Engineer: The target is Stringent starvation protein A: MEKSFYHIVPCSRSARLIRKFRRHGIHFEVEAIPNSDNVRFLFPDLPVKQYHVVHLVFGEAGSPYIEDVHLAIIKVHE

The starting nanobody, numbered sequentially like the target, is: QVQLQESGGGLVQAGGSLRVSCAASGRSSSDYTIAWFRQAPGKEREFLAAMLDGDTPVYGDSVRGRFTISRDYAKNSVDLQLDGLRPEDTAVYYCAAIDPDRGFLRAENYDYWGQGTQVTVSS

Co-folded model of the target and the binder:
């Protein structure tokens, strides 16, 4: 899955969110956050209707996905 | 009440692979979040991976890309494939179960535990 944006949520919300996004046929992945009680829900570029479902669920736009901290370090040194 | 039993541990050389299995009985493994932890001597239990509701895997940072969690509905088990093993992966590997609506990253939240299976990786 090509990852485009993410939302950070508490682990305790994960099961309900997984069921909701599956009911809408929304592709996603879940990623653990080290030293935290939170996870990232990762999404590809979604069709407009599916993006609106995700936006409604979270009440906000997600954050752009950056695949690698190494890429951010390289950009700082340019 | 669910009962969990791990199997598949053993001795393997560095770079090798093992598959550990967590068989559930008494209840379906799909009624719970099933997770794998490990504990090396003198260390706290470390989260490795969880199988969330609807077969959604989650991986800890230290094992991402090397370990793969999967569910076998026929065997009522949640398995962990351990690839690219290193001596620092030597530990007792535990499976655990918790209700789906609870936090799953902390070992102290888990209600049900297996007995553990030893994985030893030699240089």
């Amino acid at each position: 899955m090509e990852k485009s944006f993410y939302h950070i949520v508490p682990c305790s919300r994960s099961a309900r969110l997984i069921r909701k996004f599956r009911r809408h046929g929304i592709h996603f992945e879940v990623e653990a956050i080290p030293n935290s009680d939170n996870v990232r829900f990762l999404f590809p570029d979604l069709p407009v209707k599916q993006y609106h479902v995700v936006h409604l669920v979270f009440g906000e736009a997600g954050s752009p996905y950056i695949e690698d901290v190494h890429l951010a370090i390289i950009k700082v040194h340019e | 009440q669910v009962q969990l039993q791990e199997s598949g541990g053993g001795l393997v050389q560095a770079g090798g692979s093992l598959r550990v299995s967590c068989a559930a009985s008494g209840r379906s493994s799909s009624d719970y979040t099933i997770a794998w932890f490990r504990q090396a001597p003198g260390k706290e239990r470390e989260f490795l991976a969880a199988m969330l509701d609807g077969d959604t895997p989650v991986y800890g940072d230290s094992v991402r890309g090397r370990f793969t969690i999967s569910r076998d509905y026929a065997k009522n088990s949640v398995d962990l494939q351990l690839d690219g093993l290193r001596p620092e992966d030597t530990a007792v590997y535990y499976c655990a179960a918790i209700d789906p609506d609870r936090g799953f990253l902390r070992a102290e939240n888990y209600d049900y535990w297996g007995q553990g299976t030893q994985v030893t990786v030699s240089s």

All structures and binding outcomes here are computed predictions rather than measurements.

What does F104V, in the binder's CDR3, do?

Analyst: It comes out behind the starting design. Valine replaces an aromatic ring with a small branched side chain, but neither design settles reliably on the target, so no contact explains the loss.

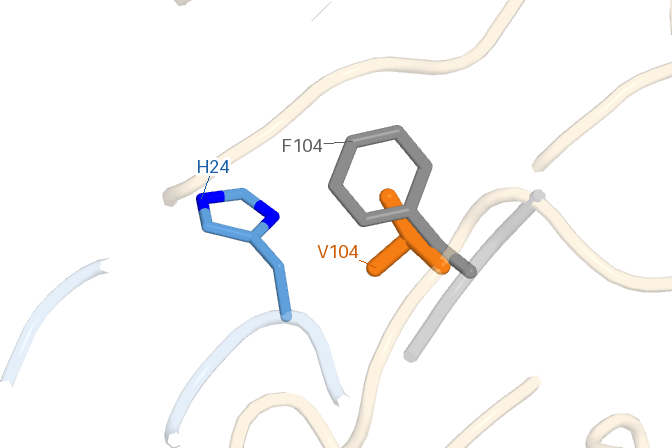
F104V near target H24, with the old binder laid onto the new pose, the old side chain gray, the new one orange and target residues blue. Only one of the repeated predictions is pictured each time, with dashes for its possible hydrogen bonds; a bond that most other predictions lack is treated as absent in the text.

Engineer: What about L52Y/R102H, spanning CDR2 and CDR3?

Analyst: The pair is predicted to destabilize the complex. It adds two rings and removes arginine's firm positive charge, but the binder's placement remains uncertain, and neither change can be singled out.

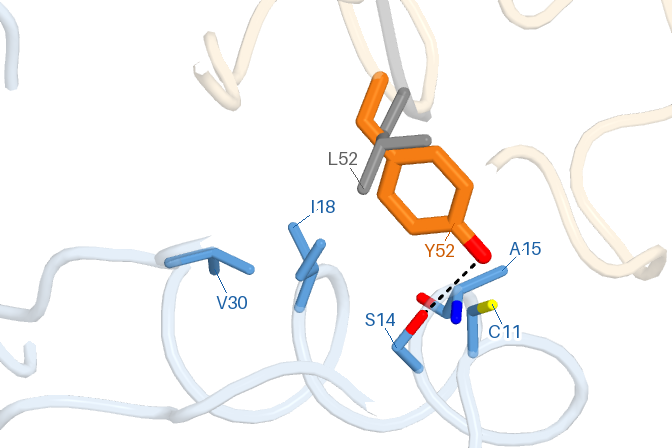
L52Y beside target C11, S14, A15, I18 and V30.

Engineer: And T56Q in CDR2?

Analyst: The prediction is about level. The longer polar side chain brings no dependable binding mode, and the starting design remains the running best.

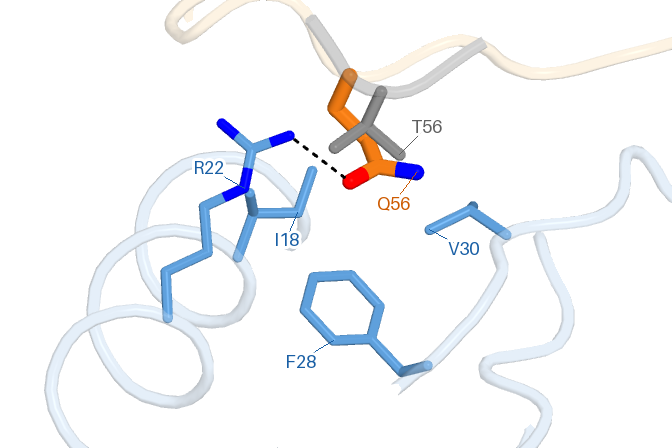
T56Q with target I18, R22, F28 and V30.

Engineer: How does F104Y fare?

Analyst: It comes out far ahead and becomes the running best. The binder now has a well-defined position, with its Y104 resting against target helix residues C11 and S14 and hydrogen-bonding to S14. Tyrosine keeps the ring and adds a hydroxyl, which plausibly anchors the loop.

Engineer: And how does F104I compare with the starting design?

Analyst: It falls behind. Like valine, isoleucine offers neither ring nor hydroxyl, and the model gives no trustworthy contacts to interpret.

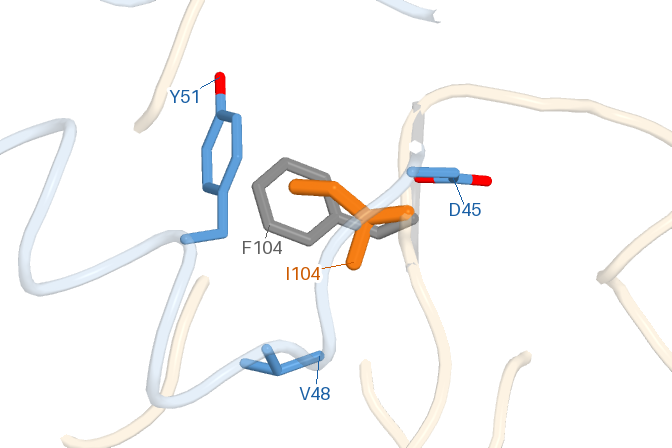
F104I near target D45, V48 and Y51, with the old binder laid onto the new pose.

Engineer: So which residue stays at binder position 104?

Analyst: Tyrosine. F104Y is carried forward, with its large predicted gain over the starting design.

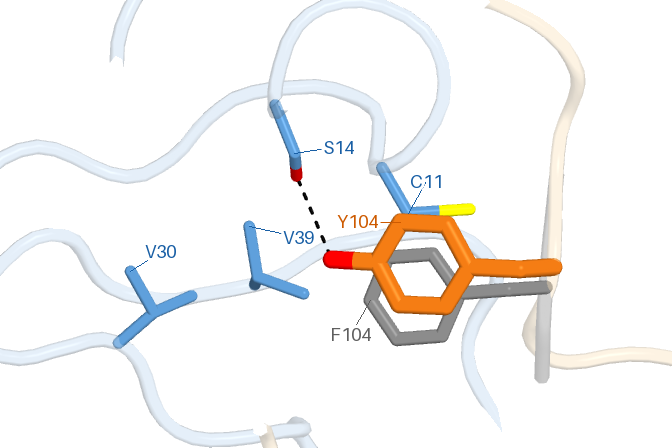
F104Y with target C11, S14, V30 and V39.

Engineer: What happens with G54K in CDR2?

Analyst: It is predicted to destabilize the complex. Neither residue keeps a consistent contact with the target, but binder Y59 loses its backbone hydrogen bond to target A32. Glycine may permit a loop shape that lysine disfavors.

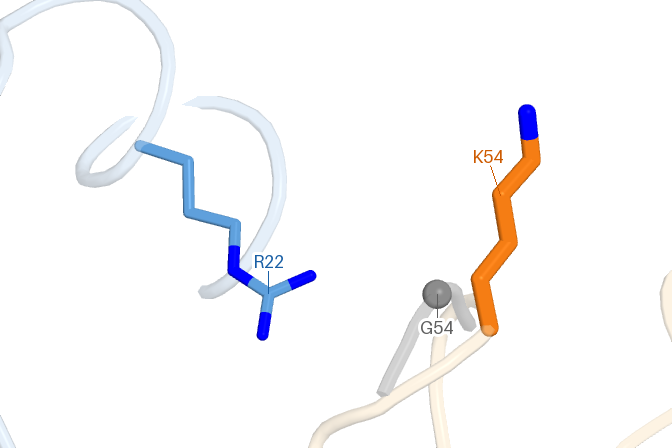
G54K near target R22.

Engineer: And V58F, in the same loop?

Analyst: That comes out ahead and joins F104Y in the running best. Valine lies against target strand residues V30, E31 and A32, and phenylalanine keeps these while reaching V39. Binder D53 also gains contact with target A15.

The wider packing seems to outweigh the polar losses: hydrogen bonds from binder D53 and Y59 to target R22 and A32, respectively, and binder R64's salt bridge with target E31.

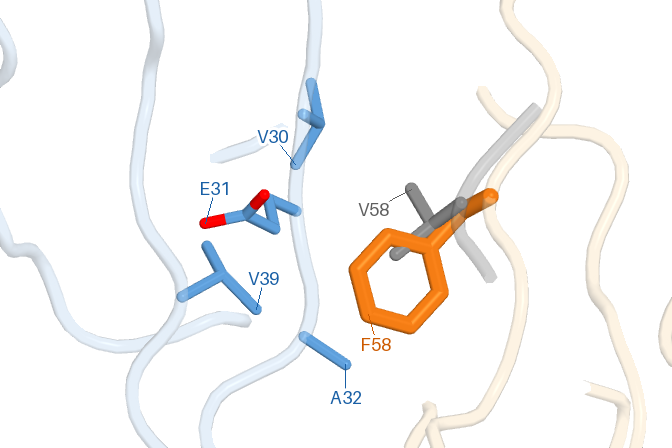
V58F with target V30, E31, A32 and V39.

Engineer: What does Y104L do?

Analyst: It falls far behind. Tyrosine's packing and hydrogen bond at target C11 and S14 give way to an uncertain placement of the whole binder. Since phenylalanine, valine and isoleucine also gave no clear placement, hydrophobicity alone appears insufficient here.

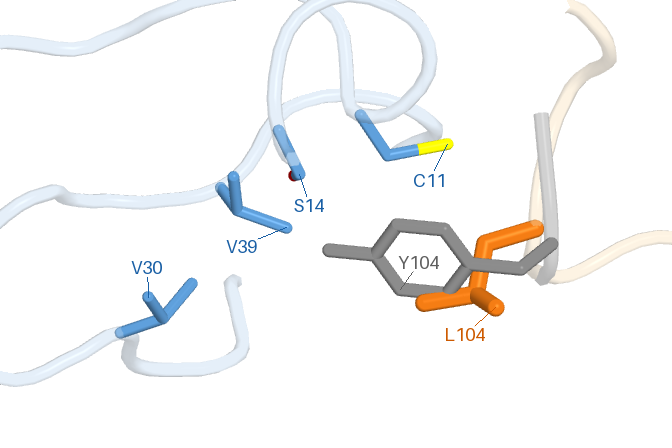
Y104L laid onto the earlier design's pose, with target C11, S14, V30 and V39.

Engineer: How about D101L in CDR3?

Analyst: The prediction is a strongly destabilized complex. Aspartate forms salt bridges with target R16 and R19, whereas the leucine variant has no convincing docked position. This basic stretch of helix probably favors a negative partner.

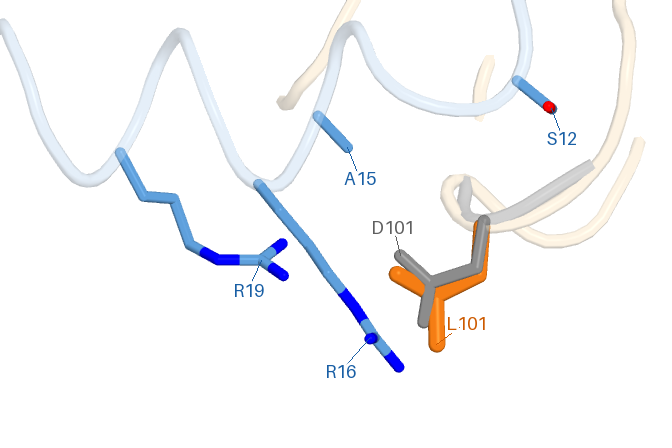
D101L laid onto the earlier design's pose, with target S12, A15, R16 and R19.

Engineer: And G103Y, further along that loop?

Analyst: It trails the running best by a wide margin. Glycine only grazes target C11 and S12, and with tyrosine the binding mode becomes unclear. A bulky ring may crowd the helix or distort the turn beside binder Y104.

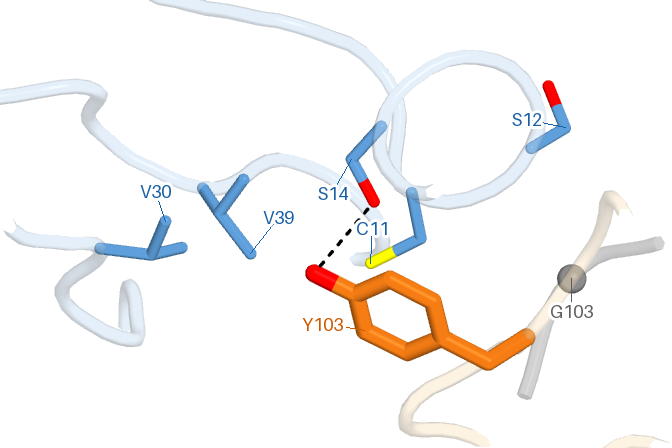
G103Y with target C11, S12, S14, V30 and V39.

Engineer: What comes of P100F, also in CDR3?

Analyst: It is predicted to destabilize the complex greatly. Proline brushes target S12 and A15. Phenylalanine presses against A15 and R19, but binder D101 loses its salt bridge to that arginine. Losing this pairing, or proline's rigidity, may cost more than the packing returns.

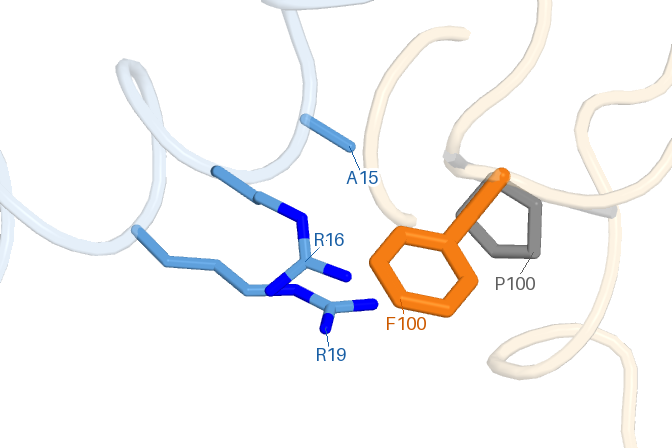
P100F beside target A15, R16 and R19.

Engineer: What about P57V/D101E, across CDR2 and CDR3?

Analyst: Together they come out behind. Binder position 57 trades a faint contact with target V30 for one with I18. Glutamate at 101 merely skims target S12, without aspartate's bridges to R16 and R19.

The binder also shifts: its L52 moves from target I18 to A15, and its D53 exchanges packing against target A15 and R19 for a backbone hydrogen bond to R19. Side-chain length may matter at 101 as well as charge, though either change could be responsible.

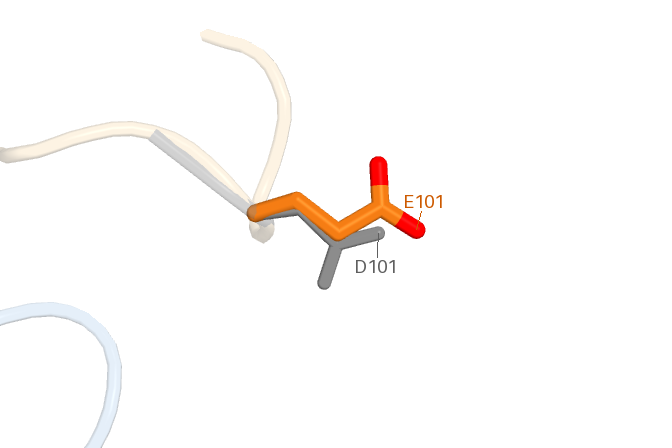
D101E with the old binder laid onto the new pose and no target residue close enough to draw.

Engineer: How does F58N fare?

Analyst: It lands far behind in the prediction. The ring covered target V30, E31, A32 and V39, and with asparagine the binder cannot be placed reliably. A small polar amide is probably a poor match for this largely nonpolar patch.

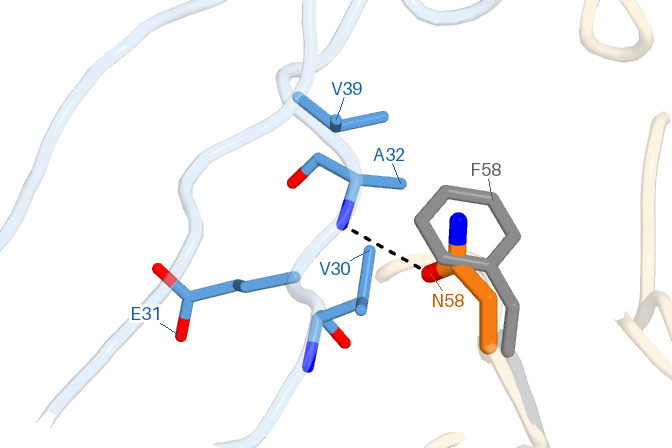
F58N with target V30, E31, A32 and V39.

Engineer: And L105F in CDR3?

Analyst: This change is predicted to destabilize the complex sharply. Phenylalanine keeps leucine's contacts with target C11 and D37 and adds V39, but the binder shifts and its D101 loses the salt bridge to target R19. Accommodating the ring may disturb the fit elsewhere.

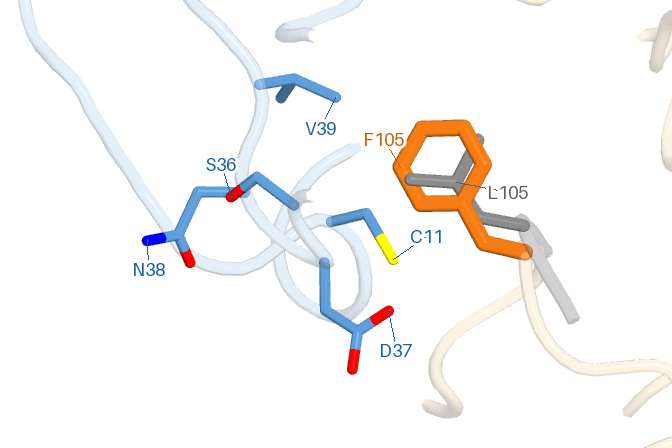
L105F with target C11, S36, D37, N38 and V39.

Engineer: What does T56F/L105F do?

Analyst: The pair is predicted to stabilize the complex, and both changes enter the running best. Threonine 56 met only target I18, while phenylalanine spans I18, R22, F28 and V30. Binder F105 again adds target V39 to C11 and D37.

Binder D53 and D55 gain salt bridges with target R22, and D53 moves its packing from target A15 to I18, although binder D101 again loses its bridge to target R19. Since L105F alone fell far behind, adding T56F reverses the outcome, perhaps by securing CDR2 across helix and strand. Without a trial of T56F alone, whether F105 helps here is unknown.

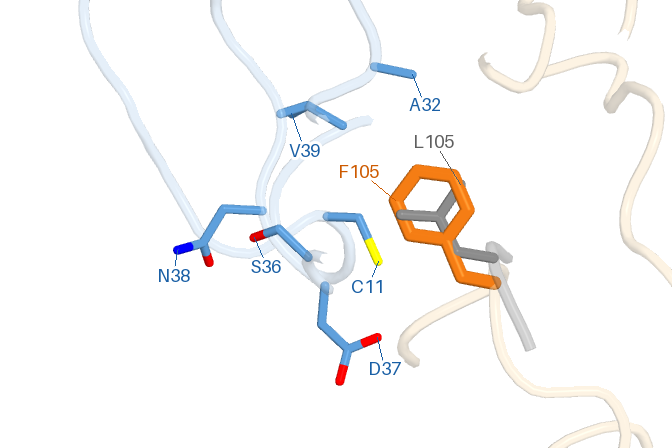
L105F in the paired change, with target C11, A32, S36, D37, N38 and V39.

Engineer: How about L52I/G103I?

Analyst: That pair comes out far behind. Binder position 52 moves from target I18 to A15, and isoleucine 103 sits against target C11 and A15, where glycine only brushed C11 and S12. Binder D101 regains its bridge to target R19, but binder Y104 loses both its packing and its hydrogen bond with target S14. Disturbing that anchor is a plausible cause, though the trial cannot separate the changes.

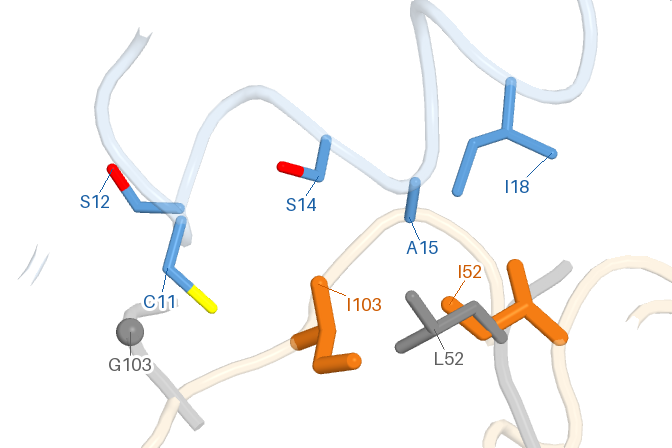
L52I/G103I with target C11, S12, S14, A15 and I18.

Engineer: And F105H?

Analyst: A large destabilization is predicted. Histidine retains target C11 and D37 and adds a hydrogen bond to the backbone of S36, but gives up V39. Binder D53 also leaves target I18. The new polar bond apparently cannot replace the lost packing.

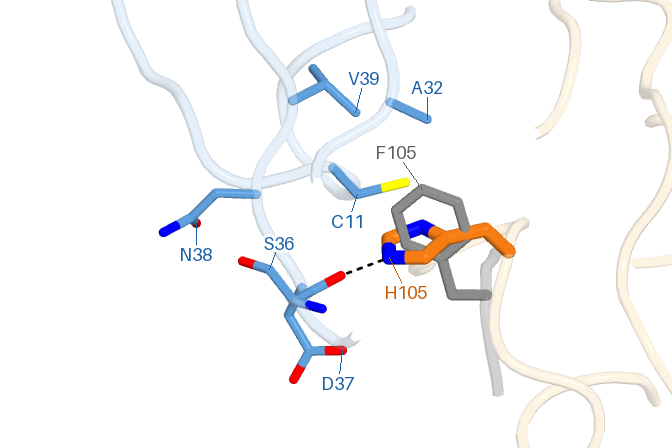
F105H with target C11, A32, S36, D37, N38 and V39.

Engineer: Which design is best overall?

Analyst: The one carrying T56F/V58F/F104Y/L105F, which is far ahead of the start and has a confidently predicted interface: QVQLQESGGGLVQAGGSLRVSCAASGRSSSDYTIAWFRQAPGKEREFLAAMLDGDFPFYGDSVRGRFTISRDYAKNSVDLQLDGLRPEDTAVYYCAAIDPDRGYFRAENYDYWGQGTQVTVSS

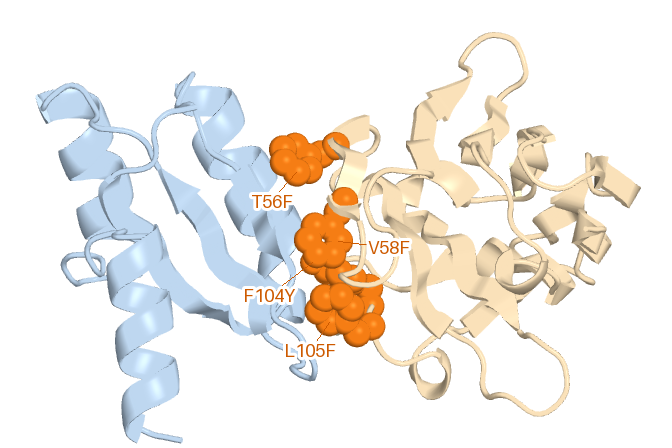
The whole final complex, with the target pale blue, the binder pale orange and the side chains that differ from the start as orange spheres.

Engineer: What does this target want from a binder?

Analyst: The predictions favor aromatic packing bordered by complementary charges. In CDR3, tyrosine at 104 supplies a ring against target C11 and S14 and a hydrogen bond to S14. In CDR2, phenylalanines at 56 and 58 cover the nonpolar surface formed by target I18, F28, V30, A32 and V39, with binder L52 also against I18. Phenylalanine at 105 reaches target V39, but comes out ahead only together with binder F56.

Around that core, binder D53, D55 and D101 pair with the target's helical arginines R16, R19 and R22, while binder R106 pairs with target D37.

The predictions disfavor aliphatic residues at 104, asparagine at 58, histidine at 105, removing the charge at 101, and extra bulk at binder G54, P100 or G103. An added contact is no guarantee of improvement, so each should be weighed against what the rest of the interface loses.